The target is a bacterial phage-related protein, or possibly one domain of it: MTDSKPVEFRGNSLDDLRAFPLSARREAGHQLDQVQSGQEPDDWKPMNTVGQGVKEIRIRDAAGAFRVIYVAKFADAVYVRHCFKKKTEKRPAKLIWTWLPSVTVTC

The starting binder is a nanobody (VHH): QVQLVESGGGLVQAEGSLRLSCLVSGDTFSDGALGWYRQAPGKQREFVARIDYYGGPEYADSVRGRFTISKDNSKKTLYLQMGSLQPEDTAVYYCRLNFFFFYWGQGTQVTVSS

The predicted pose of the binder on its target:
């Protein structure tokens, strides 16, 4: 109970998360709350090519598919690195992953 | 910004009841998880009860069946109805909102005498 970690937002991730539609924001908050308590999200995927311990929360919403990229291996916080809406149900173009590793290095 | 203000604490005899209130300012009341925590002297702050993001109540085992959490969206107020109070329930009770960050109230003292 007292062991829940805070969330630390990197880059534009907080602003991007706040731009999600309300239902997706609420679901992201719910899933991050589970991660803050040391649990896994309900629907997630490892993102080891982006970095060790990096994971993707997968959110399906009436307004589309949303993603929250985070890492929780650190004792001090859950780090949210990137939040976005997928343009399709398919994987994003390689450009987004190239950008994400550059941002990750500064974290 | 978000502010949380607790009220309703006080001195009550064992087996008595109290209702705590937490008024949440700002527009975030409906967006996050709301809960109650307590801290007795010399102990760590502990979870009491919360309403999750979808309205489901959760309780610590030590209060299940005796305490009831609820909220009134129109008044932006979270409640804790505490029944069958015992001396070990004596603590400062804190309201918390989790909406990407933890927001805490200043607390309200509950003292249960035998």
């Amino acid at each position: 109970m007292t062991d829940s970690k805070p969330v630390e937002f990197r880059g534009n991730s907080l602003d991007d998360l706040r731009a999600f539609p309300l239902s997706a924001r609420r679901e992201a908050g719910h899933q991050l709350d589970q991660v803050q308590s040391g649990q896994e999200p309900d629907d997630w995927k490892p993102m080891n090519t982006v970095g060790q311990g990096v994971k993707e929360i997968r959110i399906r919403d009436a307004a589309g598919a949303f993603r929250v990229i985070y890492v929780a291996k650190f004792a001090d916080a859950v780090y949210v690195r990137h939040c976005f809406k997928k343009k399709t149900e398919k994987r994003p173009a390689k450009l987004i992953w190239t950008w994400l590793p550059s941002v990750t290095v500064t974290c | 910004q978000v502010q949380l203000v607790e009220s309703g604490g006080g001195l009550v005899q064992a087996e008595g009841s109290l209702r705590l209130s937490c008024l949440v300012s700002g527009d975030t009341f409906s967006d996050g998880a709301l809960g109650w925590y307590r801290q007795a002297p010399g102990k760590q702050r502990e979870f009491v009860a919360r309403i999750d993001y979808y309205g489901g109540p959760e309780y610590a085992d030590s209060v299940r069946g005796r305490f009831t959490i609820s909220k009134d969206n129109s008044k932006k107020t979270l409640y804790l109805q505490m029944g069958s109070l015992q001396p070990e329930d004596t603590a400062v009770y804190y309201c918390r909102l989790n909406f990407f960050f933890f927001y805490w109230g200043q607390g309200t003292q509950v003292t249960v005498s035998s």

Residues are numbered sequentially along each chain, without an antibody numbering scheme. All structures and outcomes here are computed, and none has been checked by experiment.

The site spans the target's N-terminal loop, a strand carrying Phe9, and a helical surface that is hydrophobic at Leu14, Leu17 and Leu32 and polar at Arg26, Glu27, His30, Asp33 and Gln36. The binder's CDR3 loop places Phe100 and Phe101 on the hydrophobic patch, with Asn98 at its polar edge. Its CDR2 residues Arg50, Tyr53 and Tyr54 face the polar stretch. Each step mutates the working design, meaning the best binder so far, and is compared with it.

## Step 1: F100P

F100P is expected to hurt. Binder Phe100 rests against target Phe9, Leu17, Gly29 and Leu32, whereas the proline variant has no reliable predicted placement. Proline removes the aromatic ring and restricts the backbone, and either could be responsible.

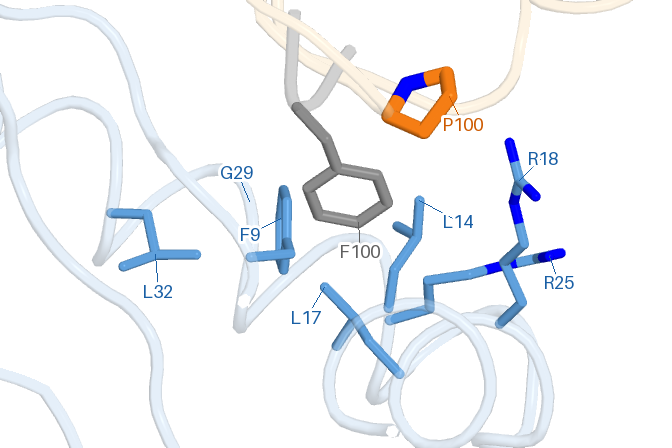
F100P near target Phe9, Leu17 and Leu32, with the old side chain gray, the new one orange and target residues blue. Each close-up shows one of several predicted models, with close polar atoms joined by dashes; some don't hold up in repeat predictions, and the text doesn't count them.

## Step 2: N98D

The mutation N98D is expected to hurt. Binder Asn98 hydrogen-bonds to target Asp33 and Gln36, and the variant cannot be placed with confidence. Aspartate is similar in size, but it lacks the amide hydrogen-bond donor and would probably repel target Asp33.

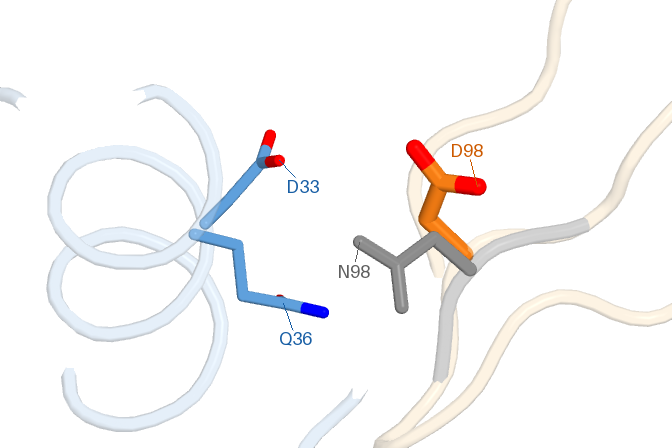
N98D, overlaid on the earlier pose, beside target Asp33 and Gln36.

## Step 3: N98V

N98V is also expected to hurt. Valine's side chain cannot hydrogen-bond to target Asp33 or Gln36, and no dependable complex emerges. Since a neutral replacement is unfavorable too, the amide itself seems to matter, and binder Asn98 stays.

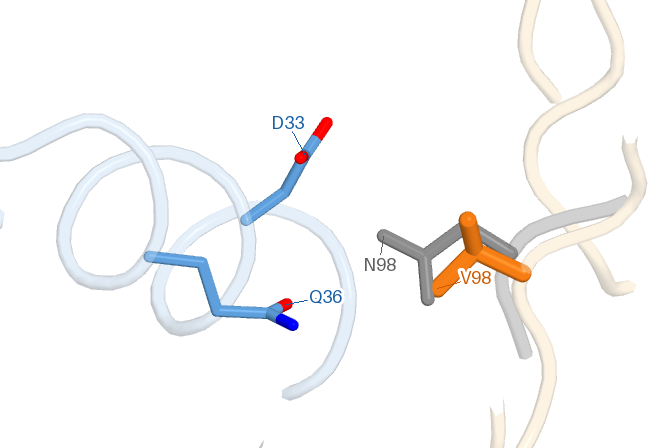
N98V, superimposed on the earlier pose, with target Asp33 and Gln36.

## Step 4: R50L, F99Y, F102M

Together, R50L, F99Y and F102M are expected to hurt. Binder Arg50 forms a salt bridge with target Asp33, binder Phe99 grazes target Arg25, and binder Phe102 lies against target Ser4 and Lys5. Leucine cannot keep the salt bridge, but the variant's pose is uncertain and the mutations' effects cannot be separated.

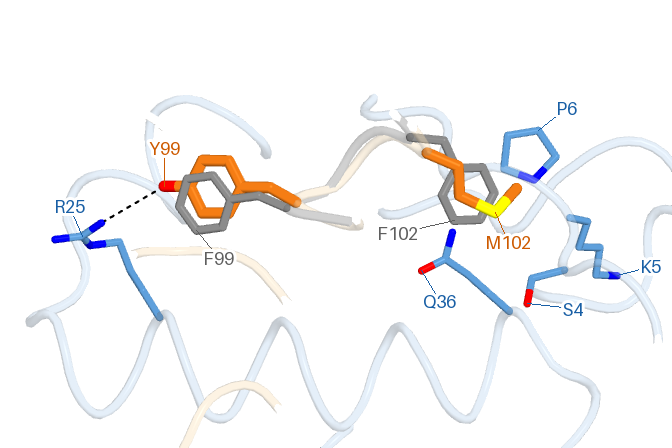
F102M and F99Y with target Ser4, Lys5, Pro6, Arg25 and Gln36.

## Step 5: Y53K, N98Y, F101I

Combining Y53K, N98Y and F101I is expected to hurt. Binder Tyr53 covers target Gly29, His30 and Asp33, while binder Phe101 meets target Phe9 and Leu14. The variant, which has no convincing pose, gives up both rings and the amide of binder Asn98. That last loss may be enough, judging from the single mutations.

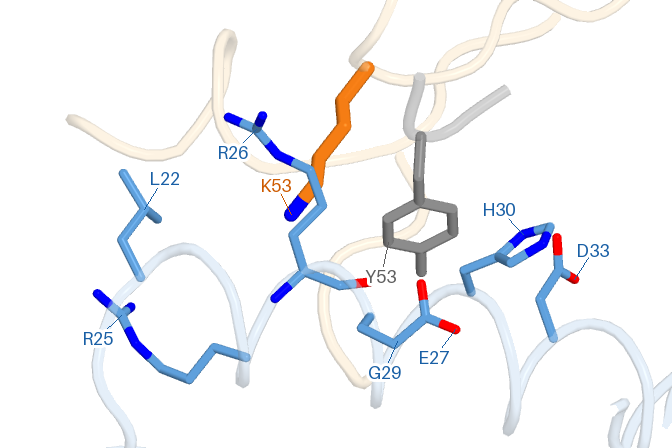
Y53K, laid onto the earlier pose, near target Arg26, Gly29, His30 and Asp33.

## Step 6: N98Y, F100W, F102H

The set N98Y, F100W and F102H is expected to hurt. Tyrosine may crowd target Asp33 and Gln36, and tryptophan may be too large for the space near target Phe9 and Leu17. Histidine puts a more polar ring by target Ser4 and Lys5. Without a trustworthy pose, the cause remains open.

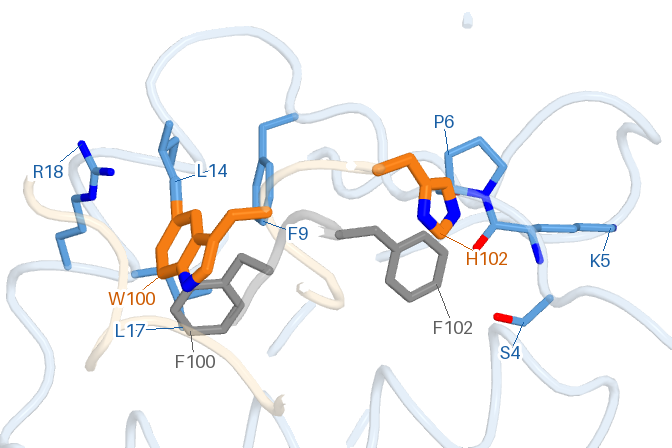
F100W and F102H with target Ser4, Lys5, Phe9 and Leu17.

## Step 7: N98L, F100Y, F102I

N98L, F100Y and F102I are jointly expected to hurt. They remove the binder's amide beside target Asp33, add a hydroxyl to the ring on the hydrophobic patch, and take away the ring beside target Lys5. The new contacts cannot be read reliably, so no single mutation can be blamed.

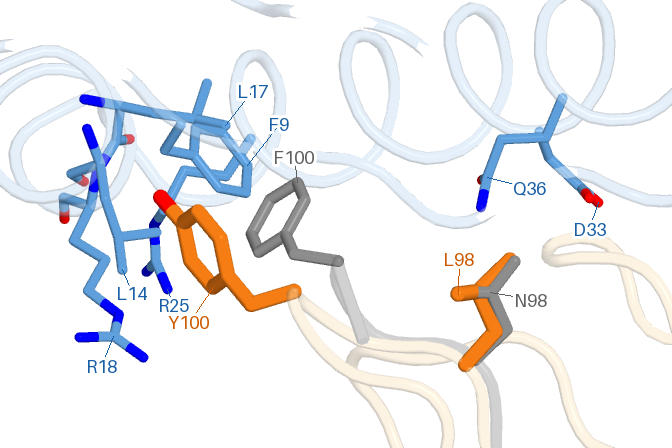
F100Y and N98L, overlaid on the earlier pose, with target Phe9, Leu17, Asp33 and Gln36.

## Step 8: Y53F, F100L, F101Y

Introducing Y53F, F100L and F101Y is expected to hurt. Each exchange is conservative, yet the binder no longer settles into a clear position. Leucine may cover target Phe9 and Leu17 less well than a flat ring, although the hydroxyl lost at binder position 53 or gained at 101 could also matter.

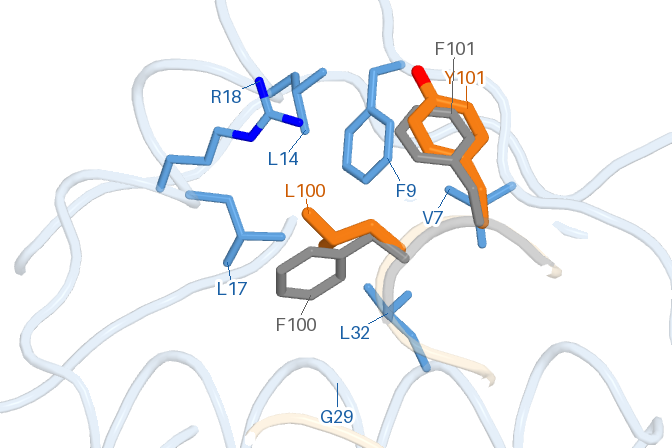
F100L and F101Y among target Phe9, Leu14, Leu17 and Leu32.

## Step 9: Y54W, F101L, F102Y

The combination Y54W, F101L and F102Y is expected to hurt. Binder Tyr54 leans on target Arg26 and His30 and hydrogen-bonds to target Glu27, a bond that tryptophan may not reproduce. The other mutations alter side chains that meet target Phe9 and Lys5. The variant's placement is unresolved, and the starting sequence remains the working design.

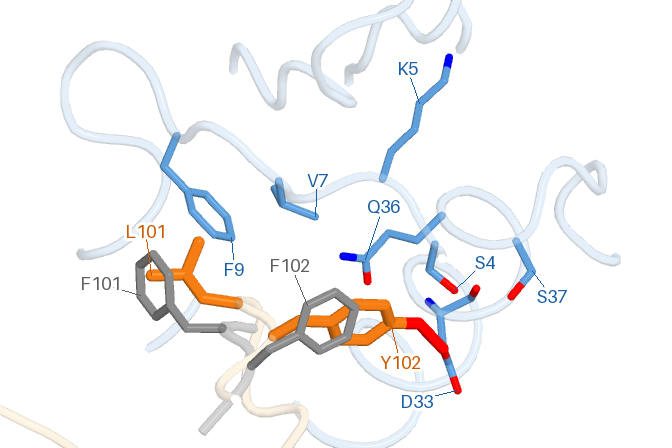
F102Y and F101L with target Ser4, Lys5, Val7 and Phe9.

## Step 10: P57I

P57I is expected to help, and it enters the working design. Neither proline nor isoleucine at this CDR2 position keeps steady contact with the target, but a backbone hydrogen bond appears between binder Tyr53 and target Arg26. The effect is probably indirect, with the loop freer to adjust once proline is gone.

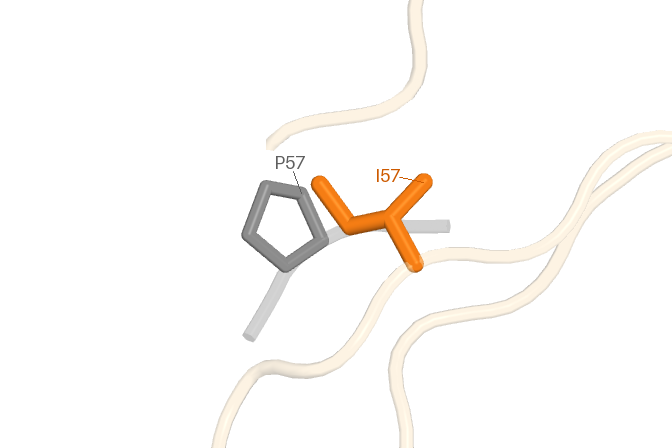
P57I in the binder, with no target residue near enough to be drawn.

## Step 11: D31E, Y53R, F101V

Together, D31E, Y53R and F101V are expected to help, and all are carried forward. In CDR1, binder Asp31 has no lasting contact, whereas the longer Glu31 reaches target Leu22 and forms a salt bridge with target Arg25. Binder Arg53 keeps the tyrosine's packing against target Gly29 and His30, loses the backbone bond to target Arg26, and replaces binder Arg50 as the salt-bridge partner of target Asp33.

Binder Val101 gives up contact with target Phe9 and Leu14, while binder Phe100 gains target Leu14 and loses Leu32. The new charge pairs may outweigh the lost packing, but no mutation is tested alone.

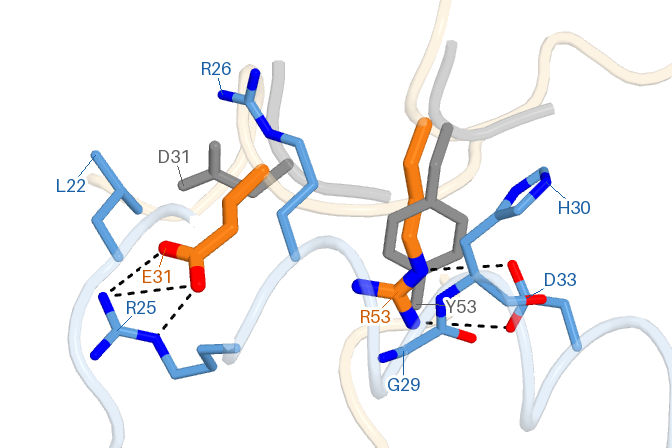
Y53R and D31E with target Leu22, Arg25, Gly29, His30 and Asp33.

## Step 12: Y54R

Y54R is expected to hurt, so binder Tyr54 is retained. Arginine turns the hydrogen bond with target Glu27 into a salt bridge and hydrogen-bonds to target His30, but no longer lies against target Arg26. Binder Asp52 and Arg53 also lose their packing against target His30, although other contacts appear. The ring may support a close CDR2 fit that extra polar bonds do not replace.

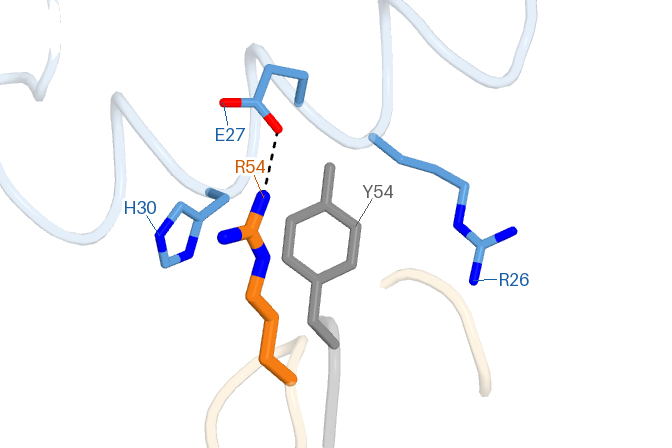
Y54R beside target Arg26, Glu27 and His30.

## Step 13: E31Q, R96N, F102V

E31Q, R96N and F102V are expected to hurt considerably, and the variant has no credible pose. Glutamine removes the charge that pairs with target Arg25. Binder Arg96 only brushes target Ser4, while binder Phe102 offers target Ser4, Lys5 and Pro6 more surface than valine could. Any of these changes may contribute.

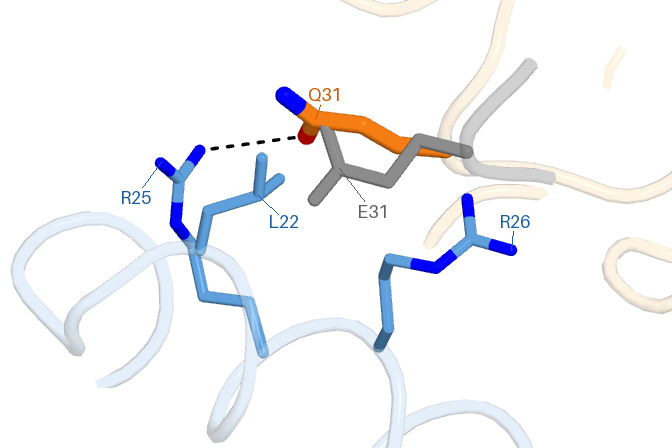
E31Q near target Leu22, Arg25 and Arg26.

## Step 14: Y54R, F100Y, Y103G

The set Y54R, F100Y and Y103G is expected to hurt badly. Binder Arg54 forms salt bridges with target Glu27 and Asp42. Binder Tyr100 keeps target Phe9 and Leu17, adds Leu32, and makes backbone hydrogen bonds with Val7 and Gln36, but leaves target Leu14, Arg18, Arg25 and Gly29. Binder Gly103 loses a faint contact with target Arg18 and may loosen the loop. A displaced CDR3 could explain the result despite the new polar bonds.

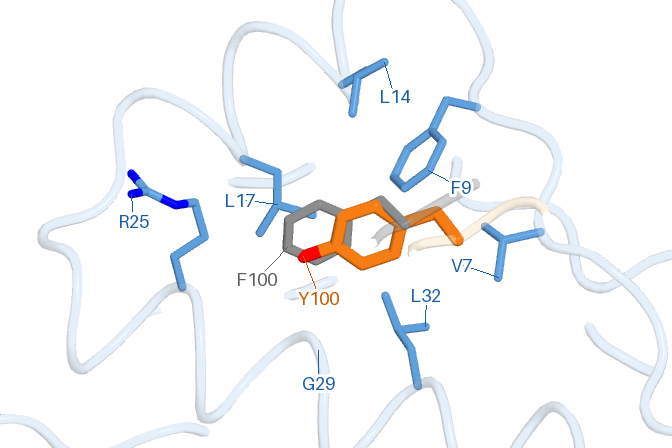
F100Y among target Val7, Phe9, Leu14, Leu17 and Leu32.

## Step 15: A33D, Y103W

Pairing A33D with Y103W is expected to hurt substantially. Binder Ala33 sits just within reach of target Asp33, and binder Tyr103 just within reach of target Arg18. Repulsion between the aspartates is plausible, but the variant cannot be positioned reliably and the tryptophan may share the blame.

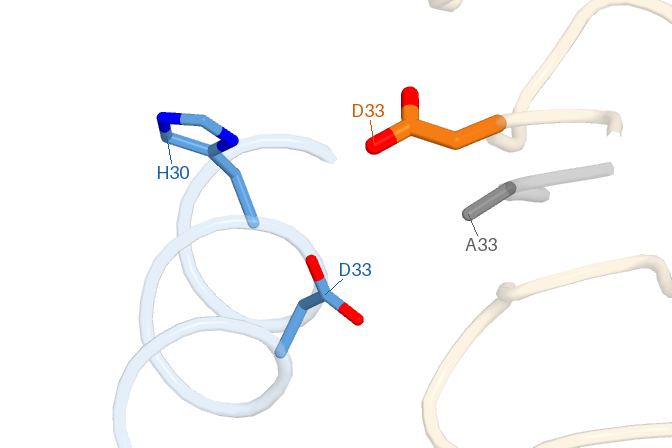
The binder's A33D beside target His30 and Asp33.

## Step 16: E31D, Y54F, F100V

In combination, E31D, Y54F and F100V are expected to hurt greatly. They shorten the acid paired with target Arg25, remove the hydroxyl available to target Glu27, and shrink the binder's main contact with the hydrophobic patch. No well-defined complex shows which matters most, and the working design stays that of step 11.

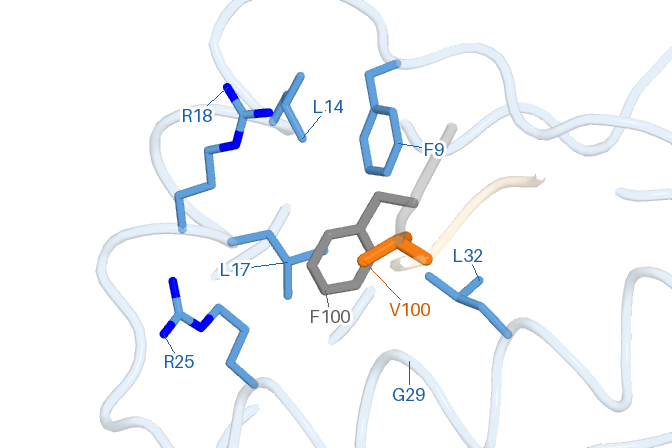
F100V with target Phe9, Leu14, Leu17, Arg18 and Gly29.

## Step 17: E31D, E58R

Pairing E31D with E58R is expected to help greatly, and both join the working design. Binder Glu58 has no stable partner, whereas Arg58 forms a salt bridge with target Asp3, which the binder's framework residues Tyr37 and Phe47 now also contact. Binder Asp31 leaves target Leu22 and Arg25 to pair with target Arg26.

Binder Arg50 takes back the salt bridge to target Asp33 from binder Arg53, and some CDR2 packing against target Gly29 and Arg26 is lost. Securing the target's N-terminal loop is a plausible source of the gain, although neither mutation is isolated.

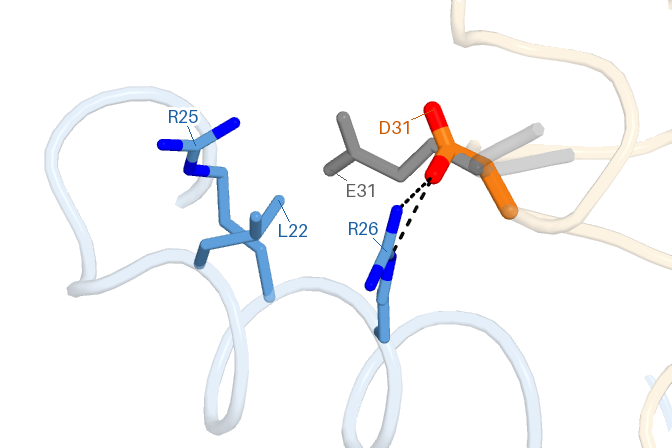
E31D beside target Leu22, Arg25 and Arg26.

## Step 18: F100V

On its own, F100V is expected to hurt severely and is not kept. Binder Phe100 nestles among target Phe9, Leu14, Leu17, Arg18, Arg25, Ala28, Gly29 and Leu32. Valine reaches only target Phe9 and Leu17, and binder Phe99 slips away from target Gly29. The smaller side chain apparently leaves the pocket underfilled, which may also account for much of step 16.

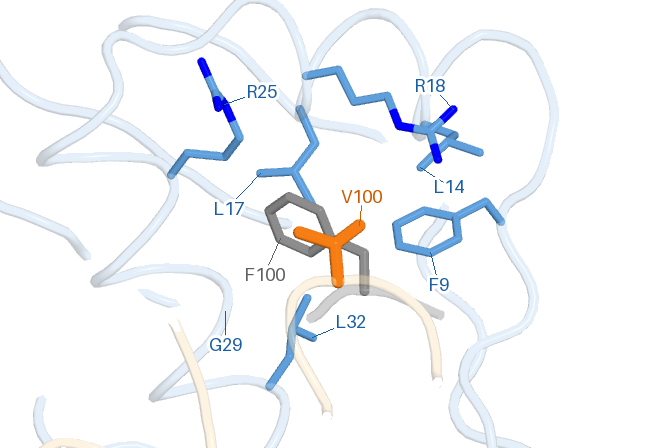
F100V among target Phe9, Leu14, Leu17, Gly29 and Leu32.

## The final design

The best design overall carries Y53R, P57I, E58R and F101V, with binder position 31 back at aspartate, and is predicted to be far better than the start: QVQLVESGGGLVQAEGSLRLSCLVSGDTFSDGALGWYRQAPGKQREFVARIDRYGGIRYADSVRGRFTISKDNSKKTLYLQMGSLQPEDTAVYYCRLNFFVFYWGQGTQVTVSS

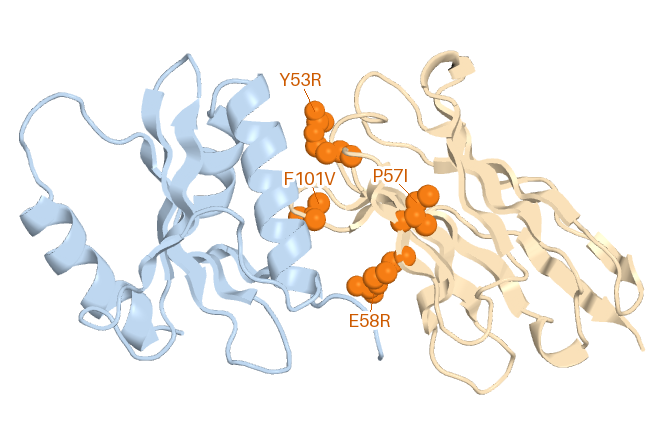
The whole final complex, with the target pale blue, the binder pale orange and side chains that differ from the start as orange spheres.

## What this target wants from a binder

The predictions favor phenylalanine at binder position 100, filling the pocket around target Phe9, Leu17 and Gly29, and asparagine at 98, hydrogen-bonding to target Asp33 and Gln36. Every variant that replaces either is expected to hurt. Tyrosine is preferred at binder position 54, against target Glu27 and His30. Binder Phe99 and Phe102 add packing, while the ring at 101 appears dispensable, at least alongside the other step 11 mutations.

Around this core, the predictions favor complementary charges: binder Arg58 and Arg96 for target Asp3, binder Arg50 for target Asp33, and binder Asp31 for target Arg26. Binder Arg53 fits against target His30 despite the nearby like charge of target Arg26, and isoleucine is preferred to proline at binder position 57. The predictions argue against shrinking the central phenylalanine, placing acids near target Asp33, and trading close aromatic packing for extra polar bonds.